# Fitting a minibinder to an NlpC/P60 domain

The surface our binder covers centres on a target helix rich in aromatic and aliphatic side chains. Strands and loops extend this greasy patch, and charged residues dot its rim. It belongs to an NlpC/P60 domain-containing protein from the Patescibacteria group.

Target sequence: MIKNSQGSPMFRRLYVLENNQKRDILKNGELSCAYYVSSILKIFDLISQPHATVRSALGDMLKNGWRPTKNLKPGSILVWQEKKFSSGIIHKHLGFYLDQKKAISNDYKKGAPAIHHFTYGQTKTGRPKRKIVQILTHPIIK

Starting binder, a helical design of 90 residues: MKKKKLSPEQELSKFFYELAEELAKEYGYKKSFDAAMGVFEIQYLKRLRELLEKGMDSKEAVEKLKKEGREKARELFKELFKIFKEAKKQ

Modelled complex:
């Protein structure tokens, strides 16, 4: 048996995409921001499991020692304000703070996780283009 | 015996699966990167379909996205591992 064909997450994901002519598990990637963040946190055992929604990911984070903070440190979780999508769905956005006013989050429009400015730049009046409404930290982040 | 050739989508998906294993080995971390790499895979498959709809040759599109995907994934995991591997020593 070829290793990439048996019990592989790759075949499962391909199978879901082939069947997604009927349904998209991550809704065209619009909800993938929570899945990205929670999947990374799971690699480091900082959350119980990956989550497809912002709400469920945040709930699991709180159960795993994440707490609100006003401080930005490398590894802080950023929660951005709700944004209305073309699908009509309104949801918050999640990402990681890196440093020097940069963040990493899934960029649905560009089709991949990316490093970007932590407020997506500023408006003409100097306000954040997308407001950070919550910051979470964990005791292991120093 | 009938030989099955991978579609462009399957080839790109296989690439991200293999990249996940490569990164896990490189960083010395035993846990699967499959879930996190799944985000890249889904997004890059969406981009593949867009390129093909615009008329790009399928081989060209797949190779372009493999190169970009490798560079992007390595950049992002490097930053995250600097932060979280230091914080979460095992």
């Amino acid at each position: 048996m070829i290793k990439n064909s048996q019990g592989s997450p790759m075949f499962r994901r391909l199978y879901v995409l082939e069947n997604n002519q009927k349904r998209d598990i991550l809704k065209n990637g619009e909800l993938s921001c929570a899945y990205y963040v929670s999947s990374i946190l799971k690699i480091f055992d900082l959350i119980s499991q990956p989550h497809a929604t912002v709400r469920s990911a945040l709930g699991d984070m709180l159960k795993n020692g994440w707490r609100p903070t006003k401080n930005l440190k490398p590894g802080s979780i950023l929660v951005w304000q709700e944004k209305k999508f073309s699908s009509g769905i309104i949801h918050k956005h999640l990402g990681f703070y890196l440093d020097q006013k940069k963040a990493i989050s899934n960029d649905y429009k560009k089709g991949a996780p990316a490093i970007h400015h932590f407020t997506y730049g500023q408006t003409k009046t100097g306000r954040p283009k997308r407001k950070i409404v919550q910051i979470l930290t964990h005791p292991i982040i120093k | 015996m009938k030989k099955k050739k991978l579609s462009p989508e399957q080839e790109l998906s296989k690439f991200f699966y293999e990249l996940a294993e490569e990164l896990a080995k490189e960083y010395g971390y035993k846990k699967s990167f499959d879930a996190a790499m799944g985000v890249f895979e889904i997004q890059y498959l969406k981009r593949l379909r867009e390129l093909l709809e615009k008329g790009m040759d399928s081989k060209e599109a797949v190779e372009k996205l493999k190169k970009e995907g490798r560079e992007k994934a390595r950049e992002l995991f490097k930053e995250l591992f600097k932060i979280f591997k230091e914080a979460k020593k095992q």

Every structure here is computed, and every outcome comes from comparing predicted interfaces, with nothing measured. Each candidate makes replacements in the template, the best binder so far, and they carry forward only if the prediction improves.

## F81→Y

F81, in the binder's third helix, rests against target F44. With tyrosine here, does the binder attach better than before?

No, it is predicted to attach less well. Y81 still meets target F44, so the contacts do not explain the decline.

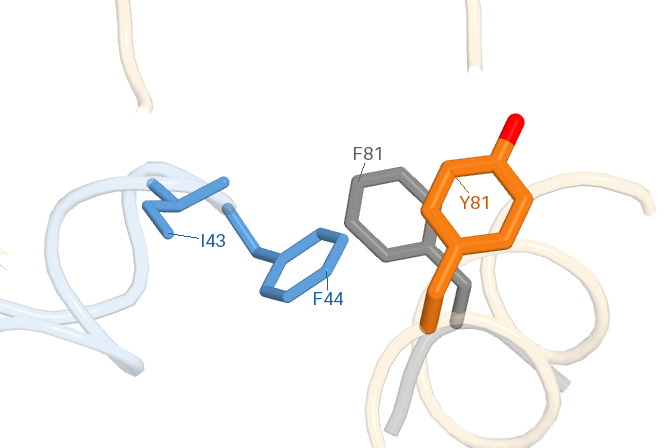
F81→Y beside target I43 and F44, with the old side chain gray, the new one orange and target residues blue. In every panel, a dashed line is a polar contact in that particular model; a bond that most other predictions lack is treated as absent in the text.

## K31→L

Binder K31, in a loop, forms a salt bridge with target D45. Does a leucine variant bind more tightly or more loosely than the template?

Far more loosely, in the prediction. L31 finds no steady partner, and contacts with target M10, R13 and L14 disappear. The charge pair probably helps anchor the loop.

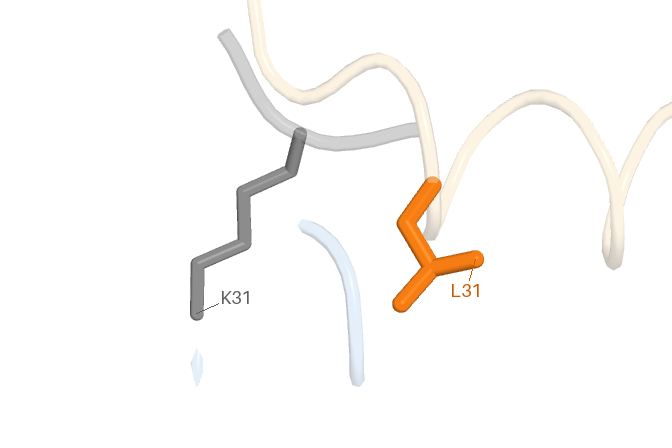
K31→L, with the old binder laid onto the new pose and no target residue near enough to draw.

## L80→P

Binder L80, in the third helix, nestles among target I40, F96 and I104. Does proline weaken or strengthen the association?

It weakens the modelled association. P80 keeps only I40, and neighbouring contacts rearrange. Proline is shorter and lacks a backbone hydrogen bond donor, so it may both underfill the site and strain the helix.

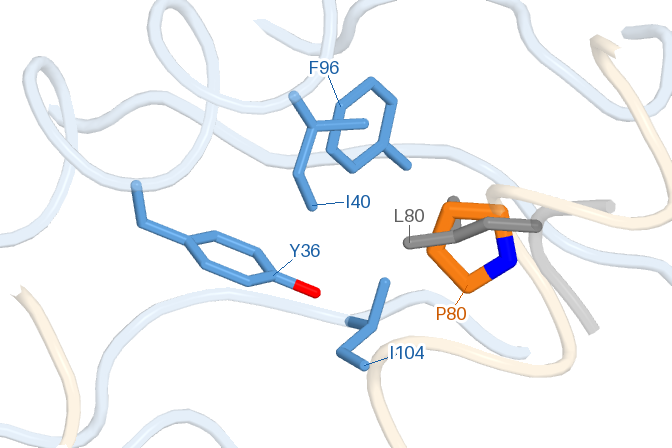
L80→P among target Y36, I40, F96 and I104.

## F84→W

One turn along, binder F84 fills a pocket lined by target F44, L46, G75 and F96. Suppose tryptophan were present: would this become a poorer binder?

Yes, a far poorer one by prediction. W84 adds target L41 and I141, but distant contacts with target M10, R13 and L14 vanish. The larger ring may change how the whole binder sits.

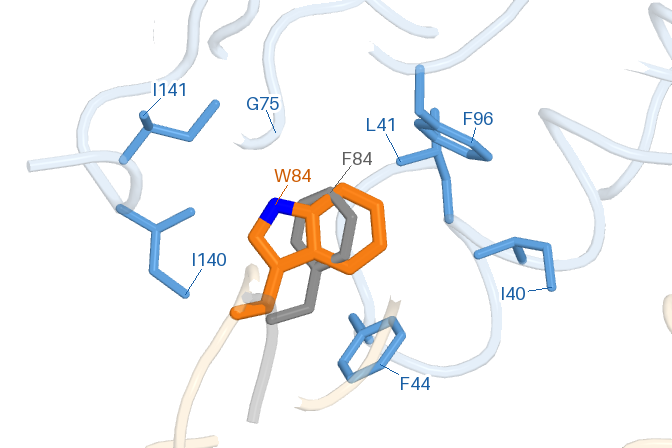
F84→W amid target L41, F44, G75, F96 and I141.

## A36→F/E41→K/L45→F

In the binder's second helix, A36 grazes target Y36, S39, I40 and I43, E41 pairs with target R13, and L45 touches target L17. With phenylalanine, lysine and phenylalanine in their places, will the target be bound less tightly?

Yes, the computed grip is looser. Binder F36 meets target Y36, I40 and I43, but the other two new residues lack steady partners. Crowding or the reversed charge could be responsible; we cannot separate them.

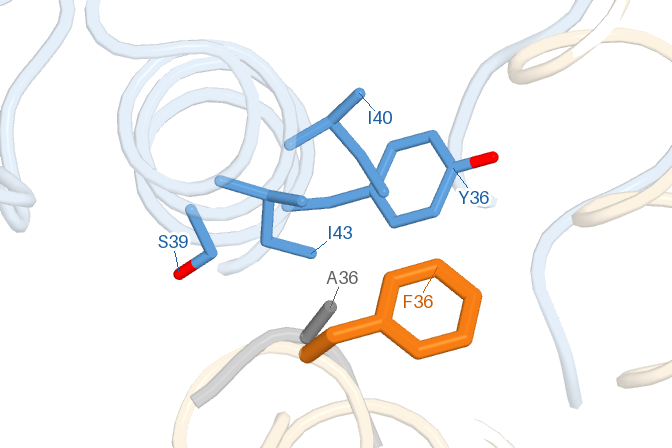
A36→F facing target Y36, S39, I40 and I43.

## L80→I

Return to binder L80, against target I40, F96 and I104. Can you say whether isoleucine makes the binder attach better?

No better: predicted attachment is about as before, so leucine stays. I80 keeps those partners and adds target F44, suggesting that a similarly sized hydrophobic side chain serves equally well.

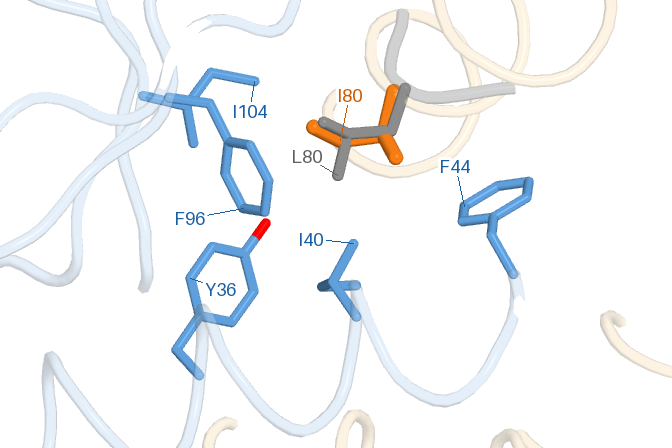
L80→I among target Y36, I40, F44, F96 and I104.

## Y17→M/K31→N/V39→L

Binder Y17, in the first helix, touches target P9 and M10; K31 pairs with target D45; and V39, in the second helix, meets target Y35, Y36 and P113. With methionine, asparagine and leucine respectively, is binding tighter or looser?

Much looser, as modelled, and the binder shifts position. Its M17 has no steady contact, N31 hydrogen bonds to target D45, and L39 exchanges target Y35 and P113 for S32. Both the lost charge and the added bulk are plausible causes.

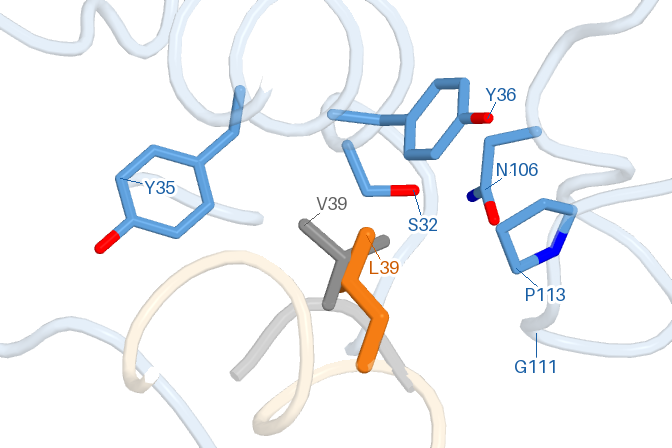
V39→L near target S32, Y35, Y36 and P113.

## F81→S

Binder F81 lays its ring against target F44. Does a small, polar serine weaken or strengthen the association?

It greatly weakens the predicted association. S81 holds no steady contact, and binder Q43 loses its hydrogen bond to target N106. Covering target F44 seems to require a substantial nonpolar surface.

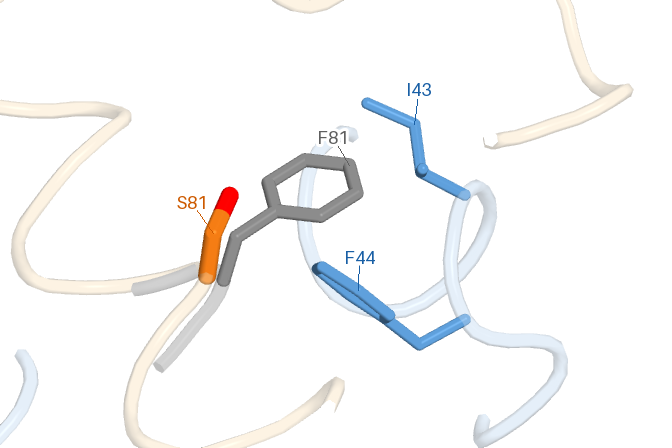
F81→S beside target I43 and F44.

## G38→S

Binder G38, in the second helix, only brushes target R13. Suppose serine stood here: would the binder be poorer?

No, it is predicted to be better, and S38 enters the template. Serine lightly brushes target R13 and Y35, too little to explain the gain. Replacing flexible glycine may steady the helix.

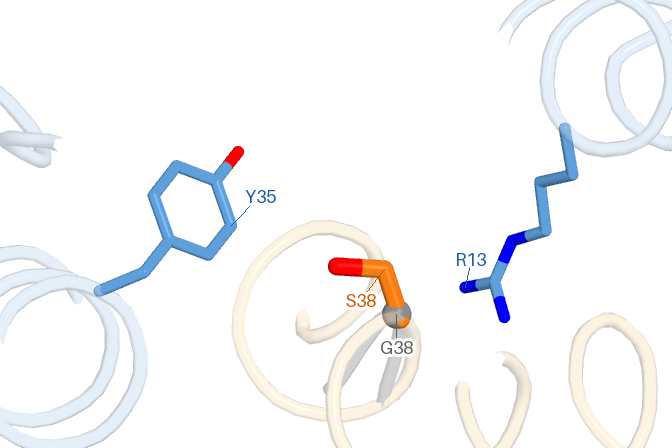
G38→S near target R13 and Y35.

## Q43→F

Binder Q43, in the second helix, lies against target G111 and A112, hydrogen bonding to the A112 backbone and to target N106. Will phenylalanine leave the target less tightly bound?

No, the prediction is about equal, and glutamine stays. F43 retains the packing without the hydrogen bonds; perhaps burying the ring compensates.

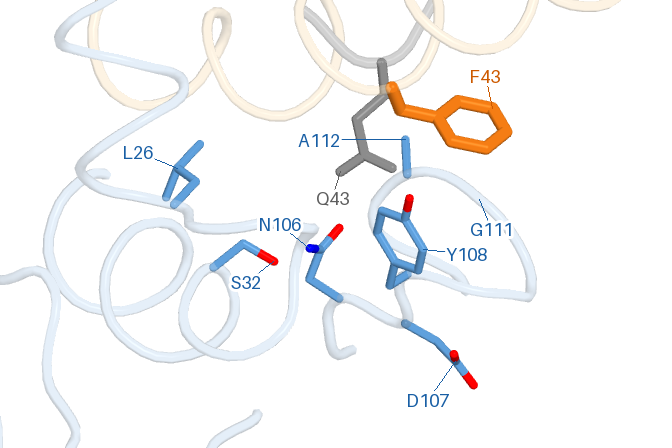
Q43→F near target L26, N106, G111 and A112.

## F84→W alongside S38

In this template, binder F84 touches target L41, F44, L46, G75 and F96. Does tryptophan make this binder attach better?

No, predicted attachment is much worse. W84 also reaches target W66 and I141, while binder Q43 loses its bond to target N106. Touching more residues need not mean fitting better, and this pocket seems sized for phenylalanine.

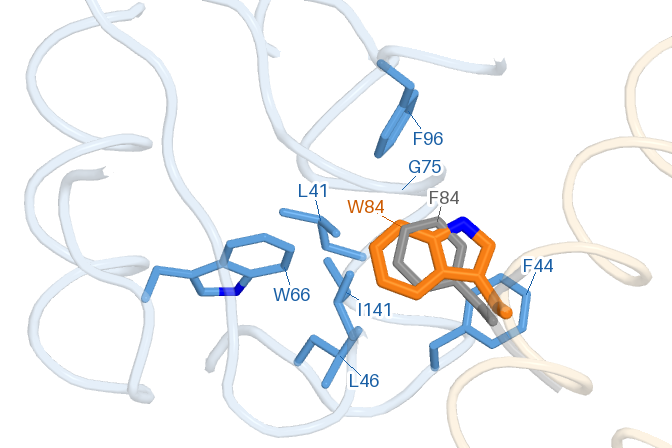
F84→W amid target L41, F44, L46, W66, F96 and I141.

## E9→Q/F40→V/F84→L

Binder E9, in the first helix, has no steady partner; F40, in the second, meets target Y36 and P113; and F84 occupies its pocket. With glutamine, valine and leucine respectively, is binding tighter or looser than the template's?

Far looser, by prediction. The binder cannot be placed reliably, so we have no contacts to interpret. Shrinking two aromatic anchors together may be the cause, though no replacement can be singled out.

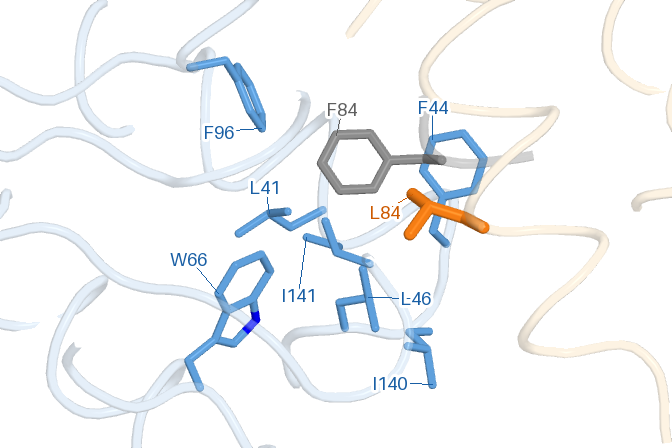
F84→L with target L41, F44, L46, W66 and F96.

## K31→L alongside S38

Binder K31 still forms its salt bridge with target D45. In this setting, does leucine weaken or strengthen the association?

It weakens the computed association. L31 now leans on target I43, and binder F84 gains target I141, but this packing apparently cannot replace the charge pair.

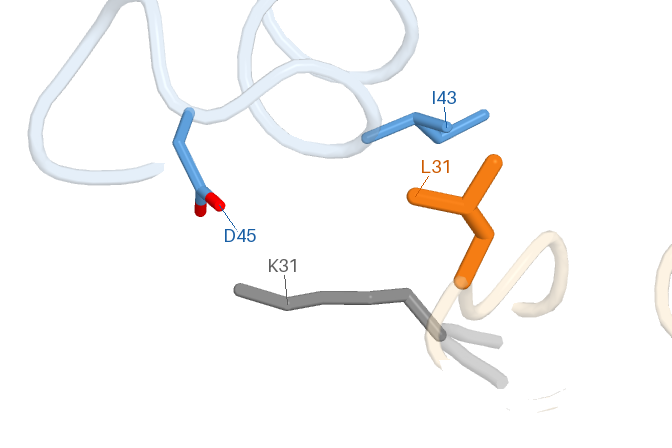
K31→L beside target I43 and D45.

## F81→Y alongside S38

Binder F81 still rests against target F44. Suppose tyrosine were present in this template: would the binder be poorer?

No, it is expected to be about as good, and phenylalanine stays. Y81 keeps target F44, while binder F77 gains target I43 and F44. The hydroxyl helps in neither template, and its cost seems to depend on context.

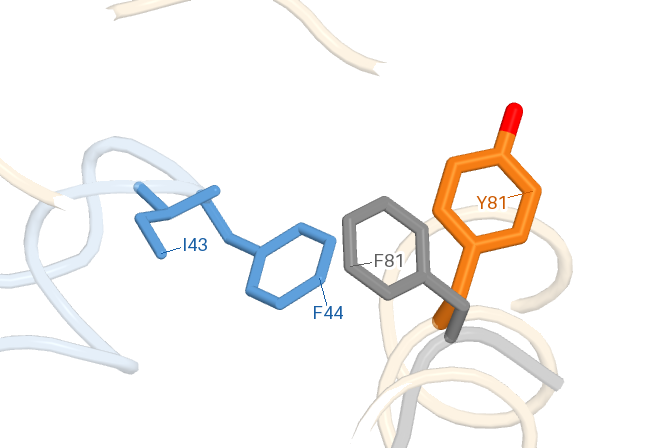
F81→Y next to target I43 and F44.

## A35→N

Binder A35, early in the second helix, touches target Y35. Will the target be bound less tightly with asparagine here?

No, more tightly in the prediction, and N35 joins S38 in the template. It keeps the packing, hydrogen bonds to target Y35 and reaches target P50. A short amide probably suits tyrosine, which offers both a ring and a polar group.

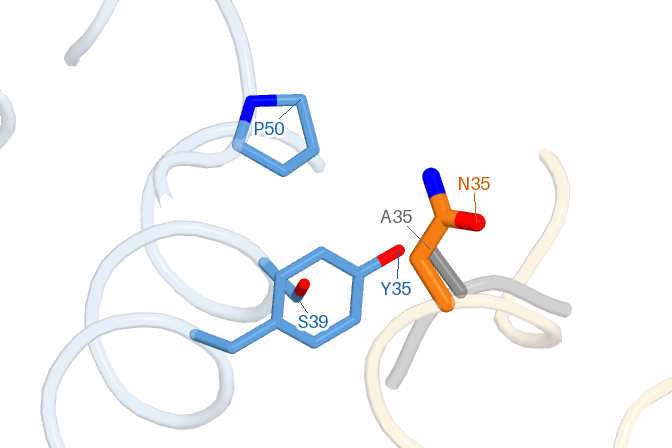
A35→N with target Y35, S39 and P50.

## Y17→E/K72→Q/L76→D

Binder Y17 touches target P9. In the binder's third helix, K72 grazes target P113, and L76 covers target I104, P113, A114 and I115. With glutamate, glutamine and aspartate respectively, does the binder attach better?

Yes, it is predicted to, and all three enter the template. Binder Q72 hydrogen bonds to target K110 and the P113 backbone and touches target A114. Binder D76 keeps only target I104, E17 has no steady partner, and E41 loses its salt bridge to target R13. Meanwhile binder A36 and L80 gain target Y36, and S38 gains target F11. The new bonds and packing may outweigh the losses, but the credit belongs to the group.

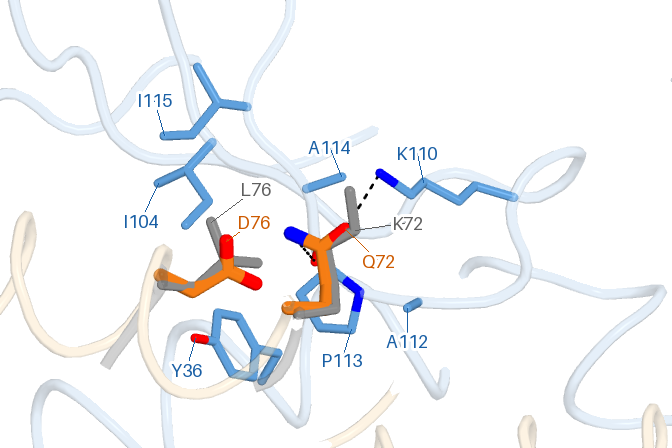
L76→D/K72→Q near target I104, K110, P113, A114 and I115.

## A36→H

Binder A36 now sits against target Y36 and I40. Does histidine weaken or strengthen the association?

It sharply weakens the modelled association. H36 adds target I43 and a hydrogen bond to target S39, but binder S38, V39 and F40 lose hold of target F11, P113 and Y36 respectively. The ring probably wedges the helices apart.

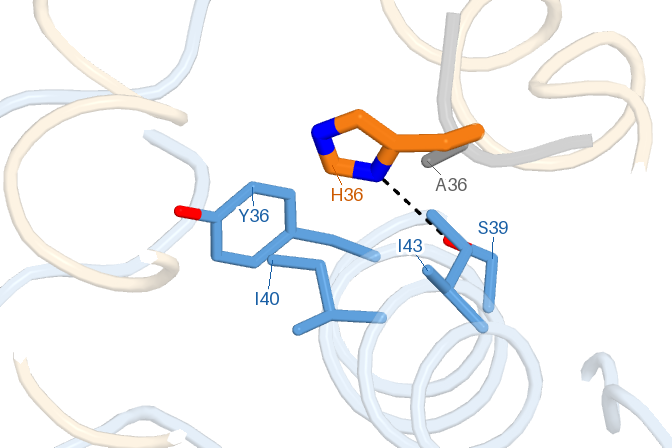
A36→H facing target Y36, S39, I40 and I43.

## A36→W

Stay with binder A36, its methyl group against target Y36 and I40. Suppose tryptophan took its place: would the binder be poorer?

Yes, far poorer by prediction. W36 reaches the same partners, while binder S38 loses target F11 and binder F40 loses target Y36 and A112. Every candidate with a ring here fares worse, which suggests little room.

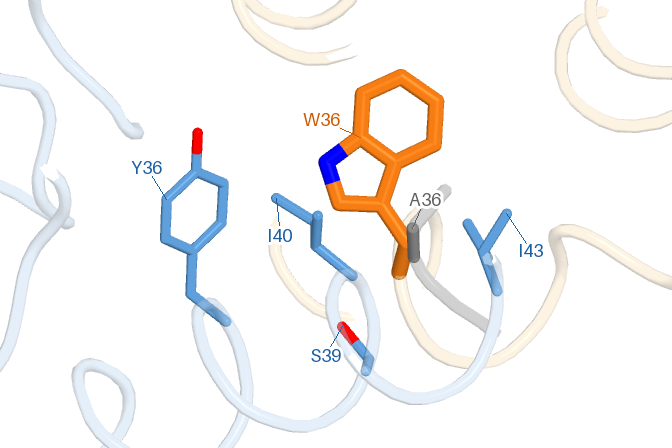
A36→W facing target Y36, S39, I40 and I43.

## G38→S/A35→N/Y17→E/K72→Q/L76→D together

The best design carries these five replacements. Its interface is modelled with confidence, and it is predicted to bind far better than the start.

Final sequence: MKKKKLSPEQELSKFFEELAEELAKEYGYKKSFDNAMSVFEIQYLKRLRELLEKGMDSKEAVEKLKKEGREQAREDFKELFKIFKEAKKQ

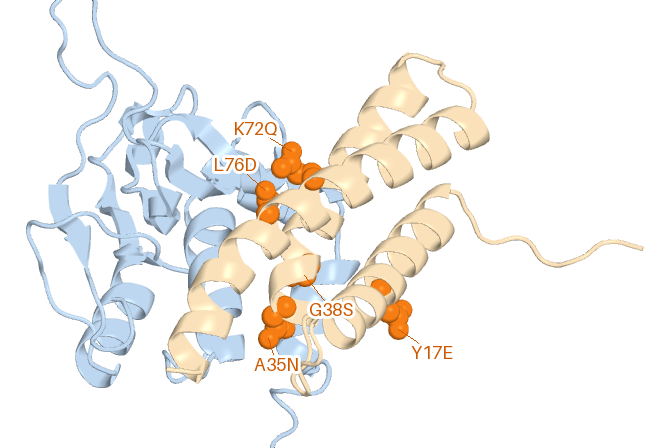
The whole final complex, with the target pale blue, the binder pale orange and side chains that differ from the start as orange spheres.

What, then, does this target want? The predictions favor a hydrophobic face on the binder's third helix: leucine or isoleucine at 80 against target I40, F96 and I104, an aromatic ring at 81, preferably phenylalanine, over target F44, and phenylalanine in the pocket at 84. On the second helix, they favor small A36 beside V39 and F40, although the latter two are changed only in groups.

Around that core, the predictions favor polar binder residues: lysine at 31 for target D45, asparagine at 35 for target Y35, and serine over glycine at 38. Glutamine at 72, reaching target K110 and P113, is favored in company with binder E17 and D76.

They argue against rings at binder position 36, tryptophan at 84, proline at 80, serine at 81 and loss of the charge at 31. On this surface, extra contacts from a bulky side chain often come with losses elsewhere and weaker predicted binding.